# Fitting a minibinder to a DUF192 protein

A tryptophan sits on a strand of our target, the DUF192 domain-containing protein from candidate division MSBL1, offering its broad ring to a partner. It belongs to a site rich in aromatic side chains, which we approach with a helical minibinder of 64 residues.

Target sequence: MPMIVKNTGQILAEEIETADSFWSRFRGLMFKWSFEEGQALLFKFSKPRKFRIHTFFVFFSIDLVYLSKDFEVLEIKEKLSPWRLYKPSVEANYLLELPGGKVEKADLEEGDTLEFRKSESH

Starting binder: DLEAFAERIARRMKERGLLEQLKEAGIDDSTLEALFEDPDVPEEHREAAIEILRVLVEAVRALL

Structure prediction before any mutation:
């Protein structure tokens, strides 16, 4: 089920993995050879907090999108390089990781709301 | 085996030019400890994750 920008219908991701445990969040995108258009990793947190993330052993740049419990975009970090740490300035319920450059391509901005798209019927 | 895994990863990273970035990144114990400042993380999980990263970084650096 794809994730989209509610206001515009822009597709952010069609293949979404989730990370909802300490170890899956620690692993993240480590050791993946590729992270391609349409792919995303969604971090889920039990309560809002400023989750620091790392790109150790991540082989590509990624875009970070921190989200409220209602999937409102709170903070964006574009094109985080490998071998870095990032600490957000906000508390968040979710973190969406996208291929580096996707935020720009989708023209995603703080304040936008995301949703999982239901099957379309016309 | 973790060391064998690290060697395979290091070889692949060398092919992509990413190993030099590790050498220049300045990763040390203080960097790794800063990663896990979340108060909701059980101490044993934090210690294990830091140790995994430290062992992997050291194993890859040995191949530089």
């Amino acid at each position: 089920m794809p994730m989209i920008v509610k206001n515009t219908g822009q597709i952010l991701a069609e293949e979404i993995e989730t990370a909802d445990s300490f170890w899956s969040r620690f692993r993240g995108l480590m050791f993946k050879w590729s992270f391609e258009e349409g792919q995303a990793l969604l971090f889920k947190f039990s309560k809002p907090r400023k989750f620091r993330i790392h790109t150790f052993f991540v082989f590509f740049s990624i875009d970070l999108v921190y989200l409220s419990k209602d999937f409102e975009v709170l903070e964006i970090k574009e094109k985080l390089s490998p071998w870095r740490l990032y600490k957000p300035s906000v508390e968040a319920n979710y973190l969406l990781e996208l291929p580096g450059g996707k935020v720009e391509k989708a023209d995603l901005e703080e304040g936008d709301t995301l949703e999982f798209r239901k099957s379309e019927s016309h | 085996d973790l060391e064998a895994f690290a060697e395979r990863i290091a070889r692949r990273m060398k092919e992509r030019g990413l190993l030099e970035q590790l050498k220049e990144a300045g990763i040390d114990d203080s960097t790794l400890e800063a990663l896990f400042e979340d108060p909701d993380v059980p101490e044993e999980h934090r210690e294990a994750a830091i140790e995994i990263l430290r062992v992997l970084v050291e194993a890859v650096r040995a191949l530089l």

Every structure and outcome here is computed, with nothing measured in a laboratory. Substitutions are always in the binder, and each step is compared with the working design, the best one so far.

## Step 1

Q: What do p.Thr31Ser and p.Leu56Ser do together?

A: They are predicted to be damaging and are dropped. Binder Thr31 originally meets target Leu85, while Leu56 lies against target Phe31 and Phe57. The variant cannot be placed reliably. Lost hydrophobic surface is a plausible cause, but neither serine can be singled out.

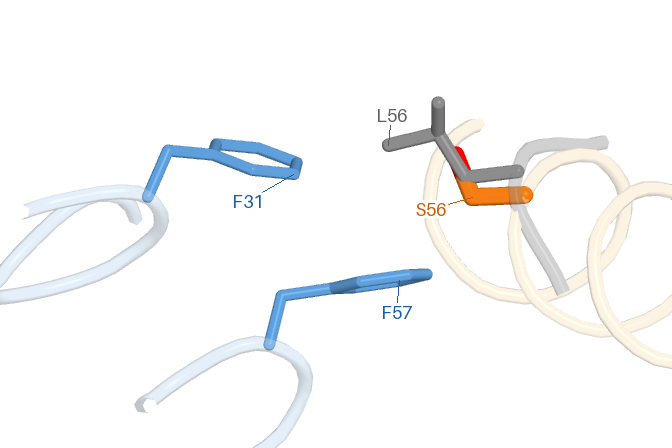
The p.Leu56Ser substitution, with the old side chain gray, the new one orange, and target Phe31 and Phe57 blue. Throughout, dashed lines are the polar contacts of just the one model drawn; only those that persist from model to model count as bonds in the text.

## Step 2

Q: How about p.Ala49Val with p.Val60Leu?

A: The pair is predicted to be tolerated, with no gain, so the working design stands. Binder position 49 still touches target Phe22, Trp23 and Phe26, and position 60 still touches target Phe57. Contacts elsewhere come and go, but both places seem to accept a little more hydrocarbon.

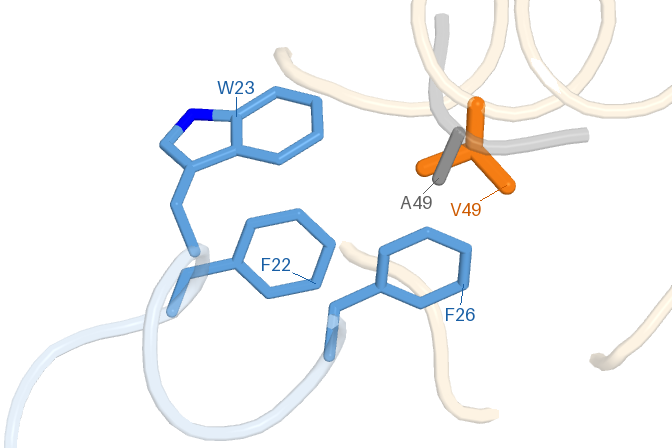
The p.Ala49Val substitution beside target Phe22, Trp23 and Phe26.

## Step 3

Q: What would you expect from p.Phe5Tyr and p.Leu35Ala?

A: The result is a far better predicted binder, and both are kept. Either ring at binder position 5 rests on target Phe31. Leu35 contacts target His54 and Leu85, whereas Ala35 meets target Phe56. A smaller side chain may let the third helix settle more comfortably, though this step cannot divide the credit.

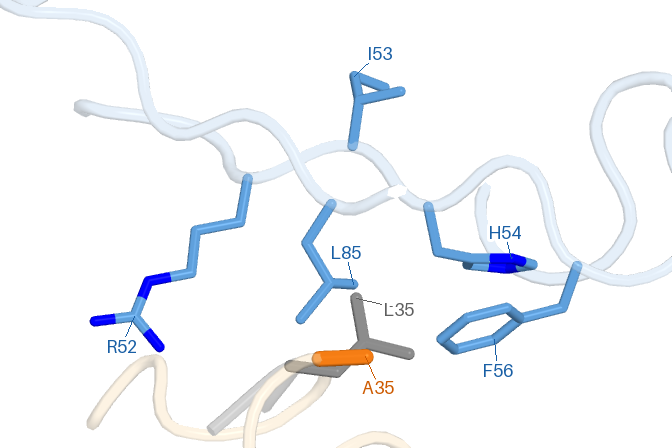
The p.Leu35Ala substitution near target His54, Phe56 and Leu85.

## Step 4

Q: How does p.Ile9Tyr fare?

A: It is predicted to be severely damaging, so Ile9 stays. From the binder's first helix, that isoleucine reaches target Phe31 and Phe57. Tyrosine yields no dependable model of the complex; its long, rigid ring probably does not fit there.

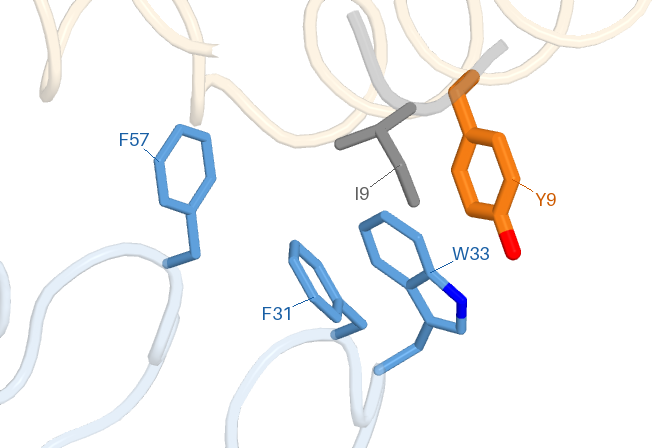
The p.Ile9Tyr variant laid onto the earlier design's pose, with target Phe31, Trp33 and Phe57.

## Step 5

Q: What follows from p.His45Met?

A: We get a much poorer predicted binder and retain His45. This histidine, in the binder's fourth helix, sits against target Phe22 and Trp23. A flat ring may suit those aromatics better than a flexible chain, but the variant's position is too uncertain to confirm that.

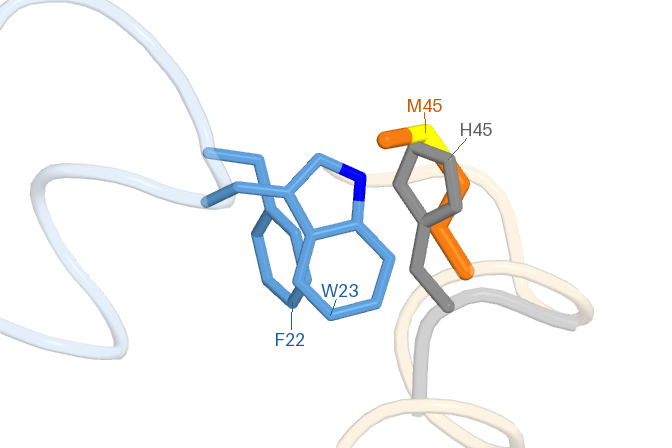
The p.His45Met substitution beside target Phe22 and Trp23.

## Step 6

Q: What happens when p.Arg12Glu reverses a charge?

A: The substitution is predicted to be advantageous and joins the working design. Both side chains lean on target Trp33 from the binder's first helix, so the contacts do not explain the gain. Longer-range electrostatics are one possibility.

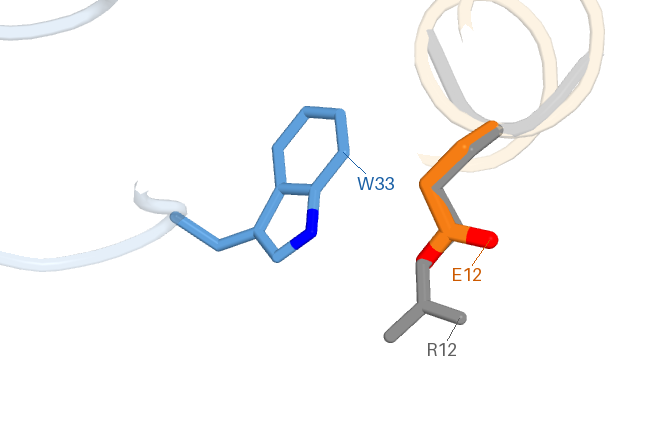
The p.Arg12Glu substitution next to target Trp33.

## Step 7

Q: And if p.Glu37Asp shortens an acidic side chain?

A: Predicted binding is about the same, and Glu37 remains. The binder's glutamate forms a salt bridge with target Arg52, while aspartate has a backbone hydrogen bond to it instead. This suggests that the salt bridge is replaceable.

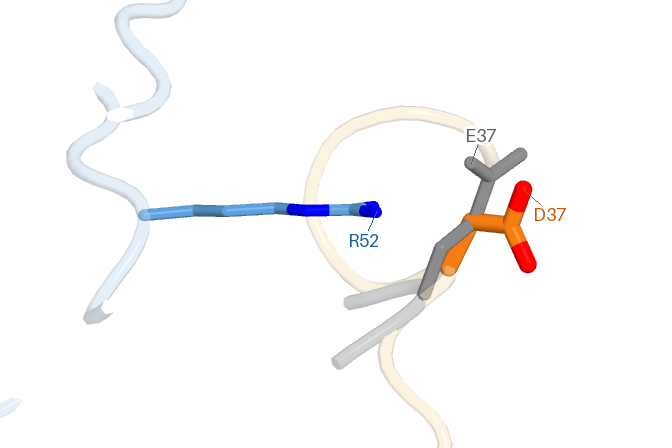
The p.Glu37Asp substitution next to target Arg52.

## Step 8

Q: Where does p.Leu22Phe take us?

A: To a better predicted binder, which becomes the working design. Binder position 22, in the second helix, contacts target Trp83 before and after. Phenylalanine plausibly offers the tryptophan a broader, aromatic partner.

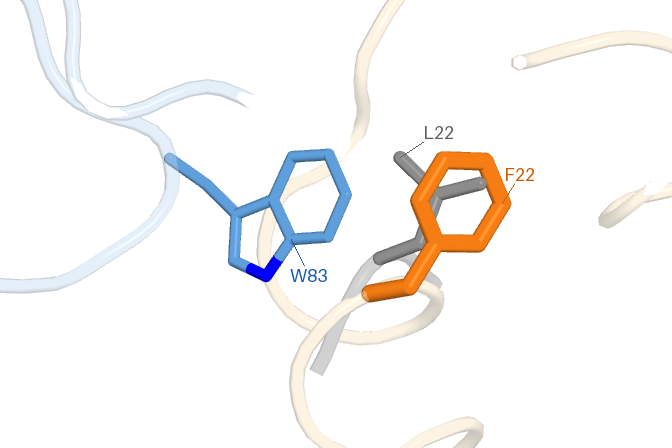
The binder's p.Leu22Phe substitution beside target Trp83.

## Step 9

Q: What comes of p.Tyr5Phe with p.Glu24Arg?

A: They are predicted to be tolerated, and neither is adopted. Binder position 5 keeps its contact with target Phe31, while position 24 has no lasting target partner in either form. Unless the two effects cancel, the tyrosine hydroxyl matters little.

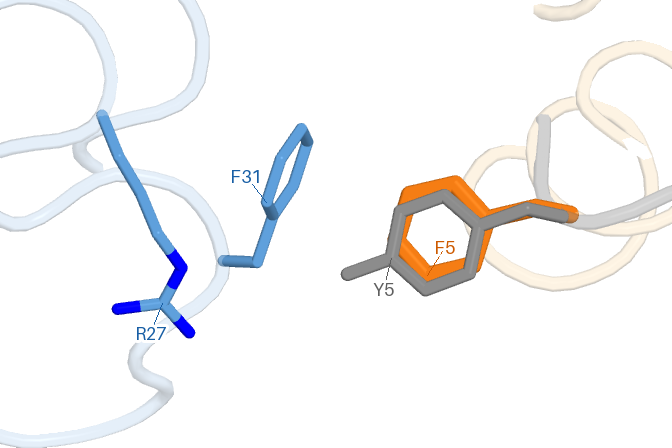
The p.Tyr5Phe substitution near target Arg27 and Phe31.

## Step 10

Q: What does p.Gln21Asn do?

A: It is predicted to be neutral, so Gln21 stays. In the binder's second helix, glutamine touches target Pro82 and Trp83 and hydrogen-bonds to the latter. The shorter asparagine only grazes that tryptophan, which implies that these contacts contribute little.

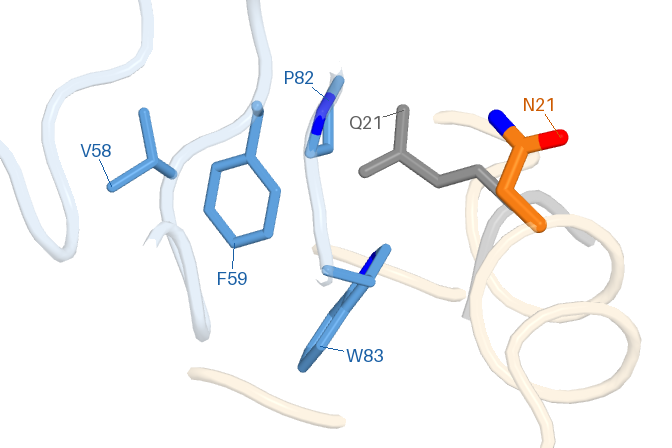
The p.Gln21Asn substitution near target Pro82 and Trp83.

## Step 11

Q: What is your guess for p.Ile9Val?

A: Valine is predicted to be tolerated, though it is not carried forward. Like isoleucine, it reaches target Phe31 and Phe57. Taken with step 4, this suggests a place for a compact, branched hydrophobic residue.

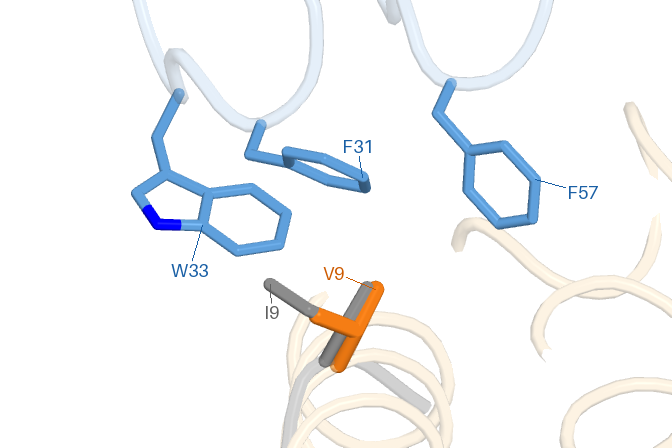
The p.Ile9Val substitution with target Phe31, Trp33 and Phe57.

## Step 12

Q: How do p.Gln21Arg and p.Ala49Glu play out?

A: This variant is a far poorer predicted binder and is discarded. Binder Arg21 scarcely reaches target Trp83. Glu49 retains target Phe22 and Phe26 but loses Trp23, and the binder's links to target Arg52 disappear. Burying a charge among aromatic rings is the likelier problem, although neither substitution is tested alone.

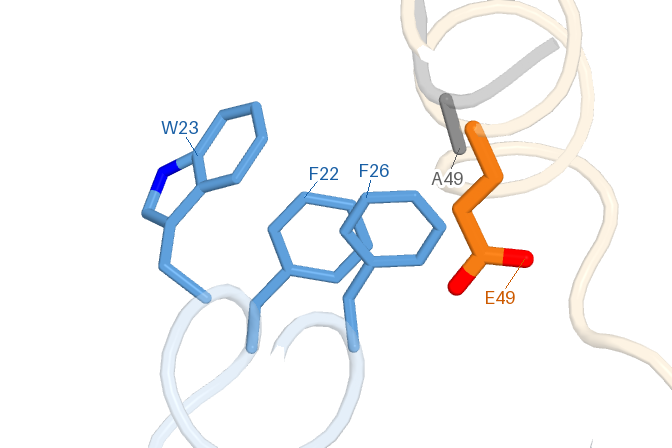
The p.Ala49Glu substitution beside target Phe22, Trp23 and Phe26.

## Step 13

Q: What does p.Ala35Leu do by itself?

A: It is predicted to be damaging, and Ala35 is retained. Leucine keeps target Phe56 and adds His54 and Leu85, yet binder Ile52 loses target Phe26 and binder Leu53 loses target Phe56. Bulk here may prop the fourth helix away, which supports crediting alanine with at least part of the gain in step 3.

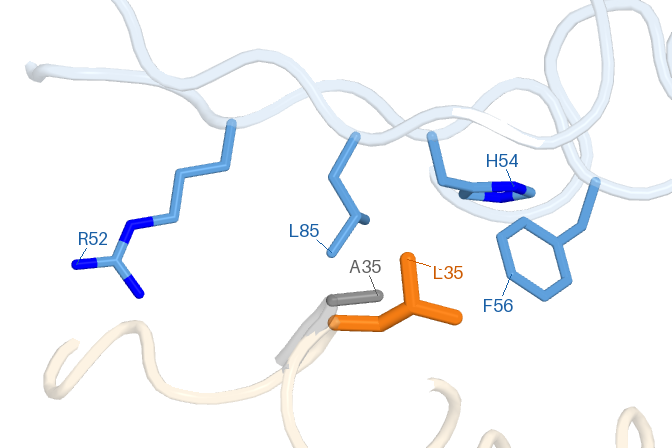
The p.Ala35Leu substitution near target His54, Phe56 and Leu85.

## Step 14

Q: What about two acids, p.Gln21Glu and p.Ala34Glu?

A: Together they are predicted to be tolerated, leaving the working design unchanged. Binder Glu21 stays against target Pro82 and Trp83 without the hydrogen bond. Glu34 adds contact with target Leu85 and preserves the backbone hydrogen bond to target Arg52, a bond that need not depend on the side chain.

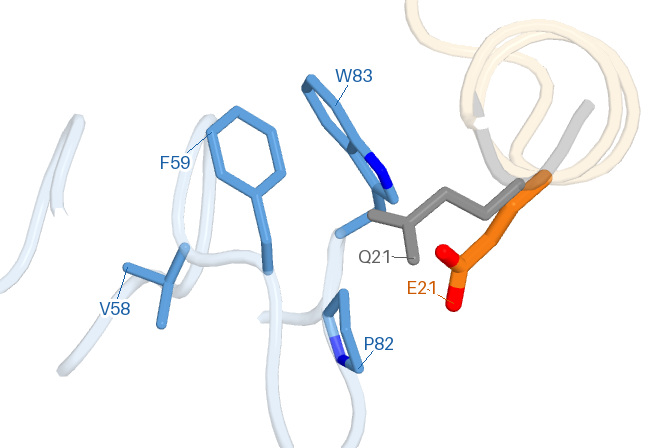
The p.Gln21Glu substitution near target Pro82 and Trp83.

## Step 15

Q: How would you call p.Glu12Ile with p.Ala49Thr?

A: A poorer predicted binder results, and neither is kept. Binder position 12 still meets target Trp33, and position 49 keeps its aromatic partners. However, binder Ala48 loses target Trp23 and binder Ile52 loses target Phe26. Since similarly sized valine is tolerated in step 2, threonine's hydroxyl is suspect, but so is giving up Glu12.

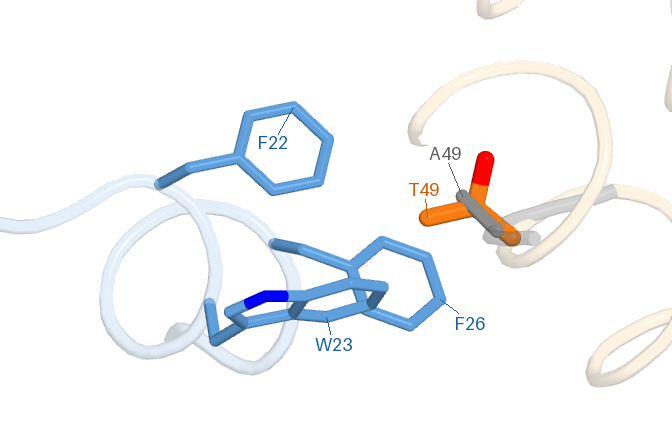
The p.Ala49Thr substitution beside target Phe22, Trp23 and Phe26.

## Step 16

Q: What is the effect of p.Gln21Pro?

A: Proline is predicted to be tolerated, without displacing the working design. Glutamine's contacts with target Pro82 and Trp83 dwindle to a faint touch on the tryptophan, again suggesting that they are dispensable. Proline often disrupts helices, but no net cost appears here.

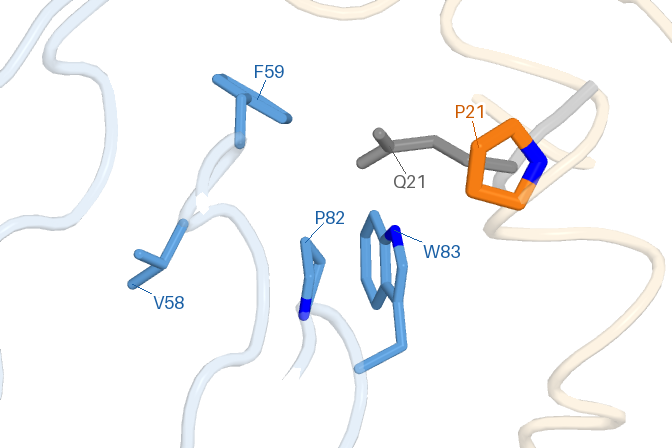
The p.Gln21Pro substitution near target Pro82 and Trp83.

## What this target wants

The best design overall comes from step 8. It carries p.Phe5Tyr, p.Arg12Glu, p.Leu22Phe and p.Leu35Ala and is a far better predicted binder than the start.

Final binder: DLEAYAERIAREMKERGLLEQFKEAGIDDSTLEAAFEDPDVPEEHREAAIEILRVLVEAVRALL

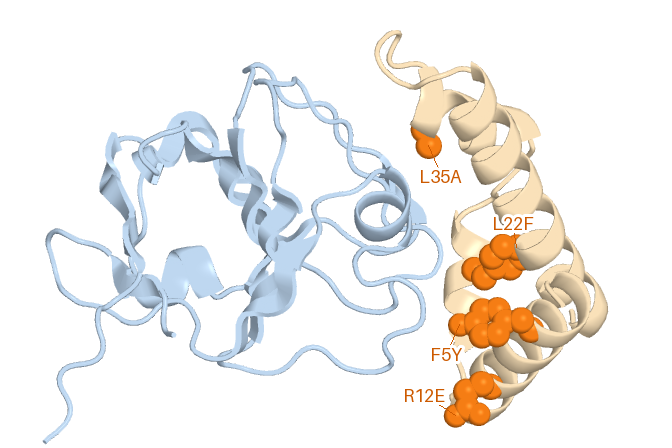
The final complex, with the target pale blue, the binder pale orange, and side chains that differ from the start as orange spheres.

The predictions favor covering the target's aromatic rings with well-sized, mostly nonpolar side chains. Against target Phe31 and Phe57, that means isoleucine or valine at binder position 9 and probably leucine at 56. Against target Phe22 and Trp23, it means histidine at 45 and a small nonpolar residue at 49. Binder Ile52, Leu53 and Val57 extend this face, though they are never varied.

Elsewhere on the binder, the predictions prefer phenylalanine to leucine at 22, facing target Trp83; alanine to leucine at 35, facing target Phe56; and glutamate to arginine at 12, facing target Trp33. Binder position 21 accepts several side chains, and 37 accepts either acid.

They argue against tyrosine at binder position 9, extra bulk at 35 and methionine at 45. Polar or charged residues at 49 and serine at 56 also look worth avoiding, though that evidence comes only from paired substitutions.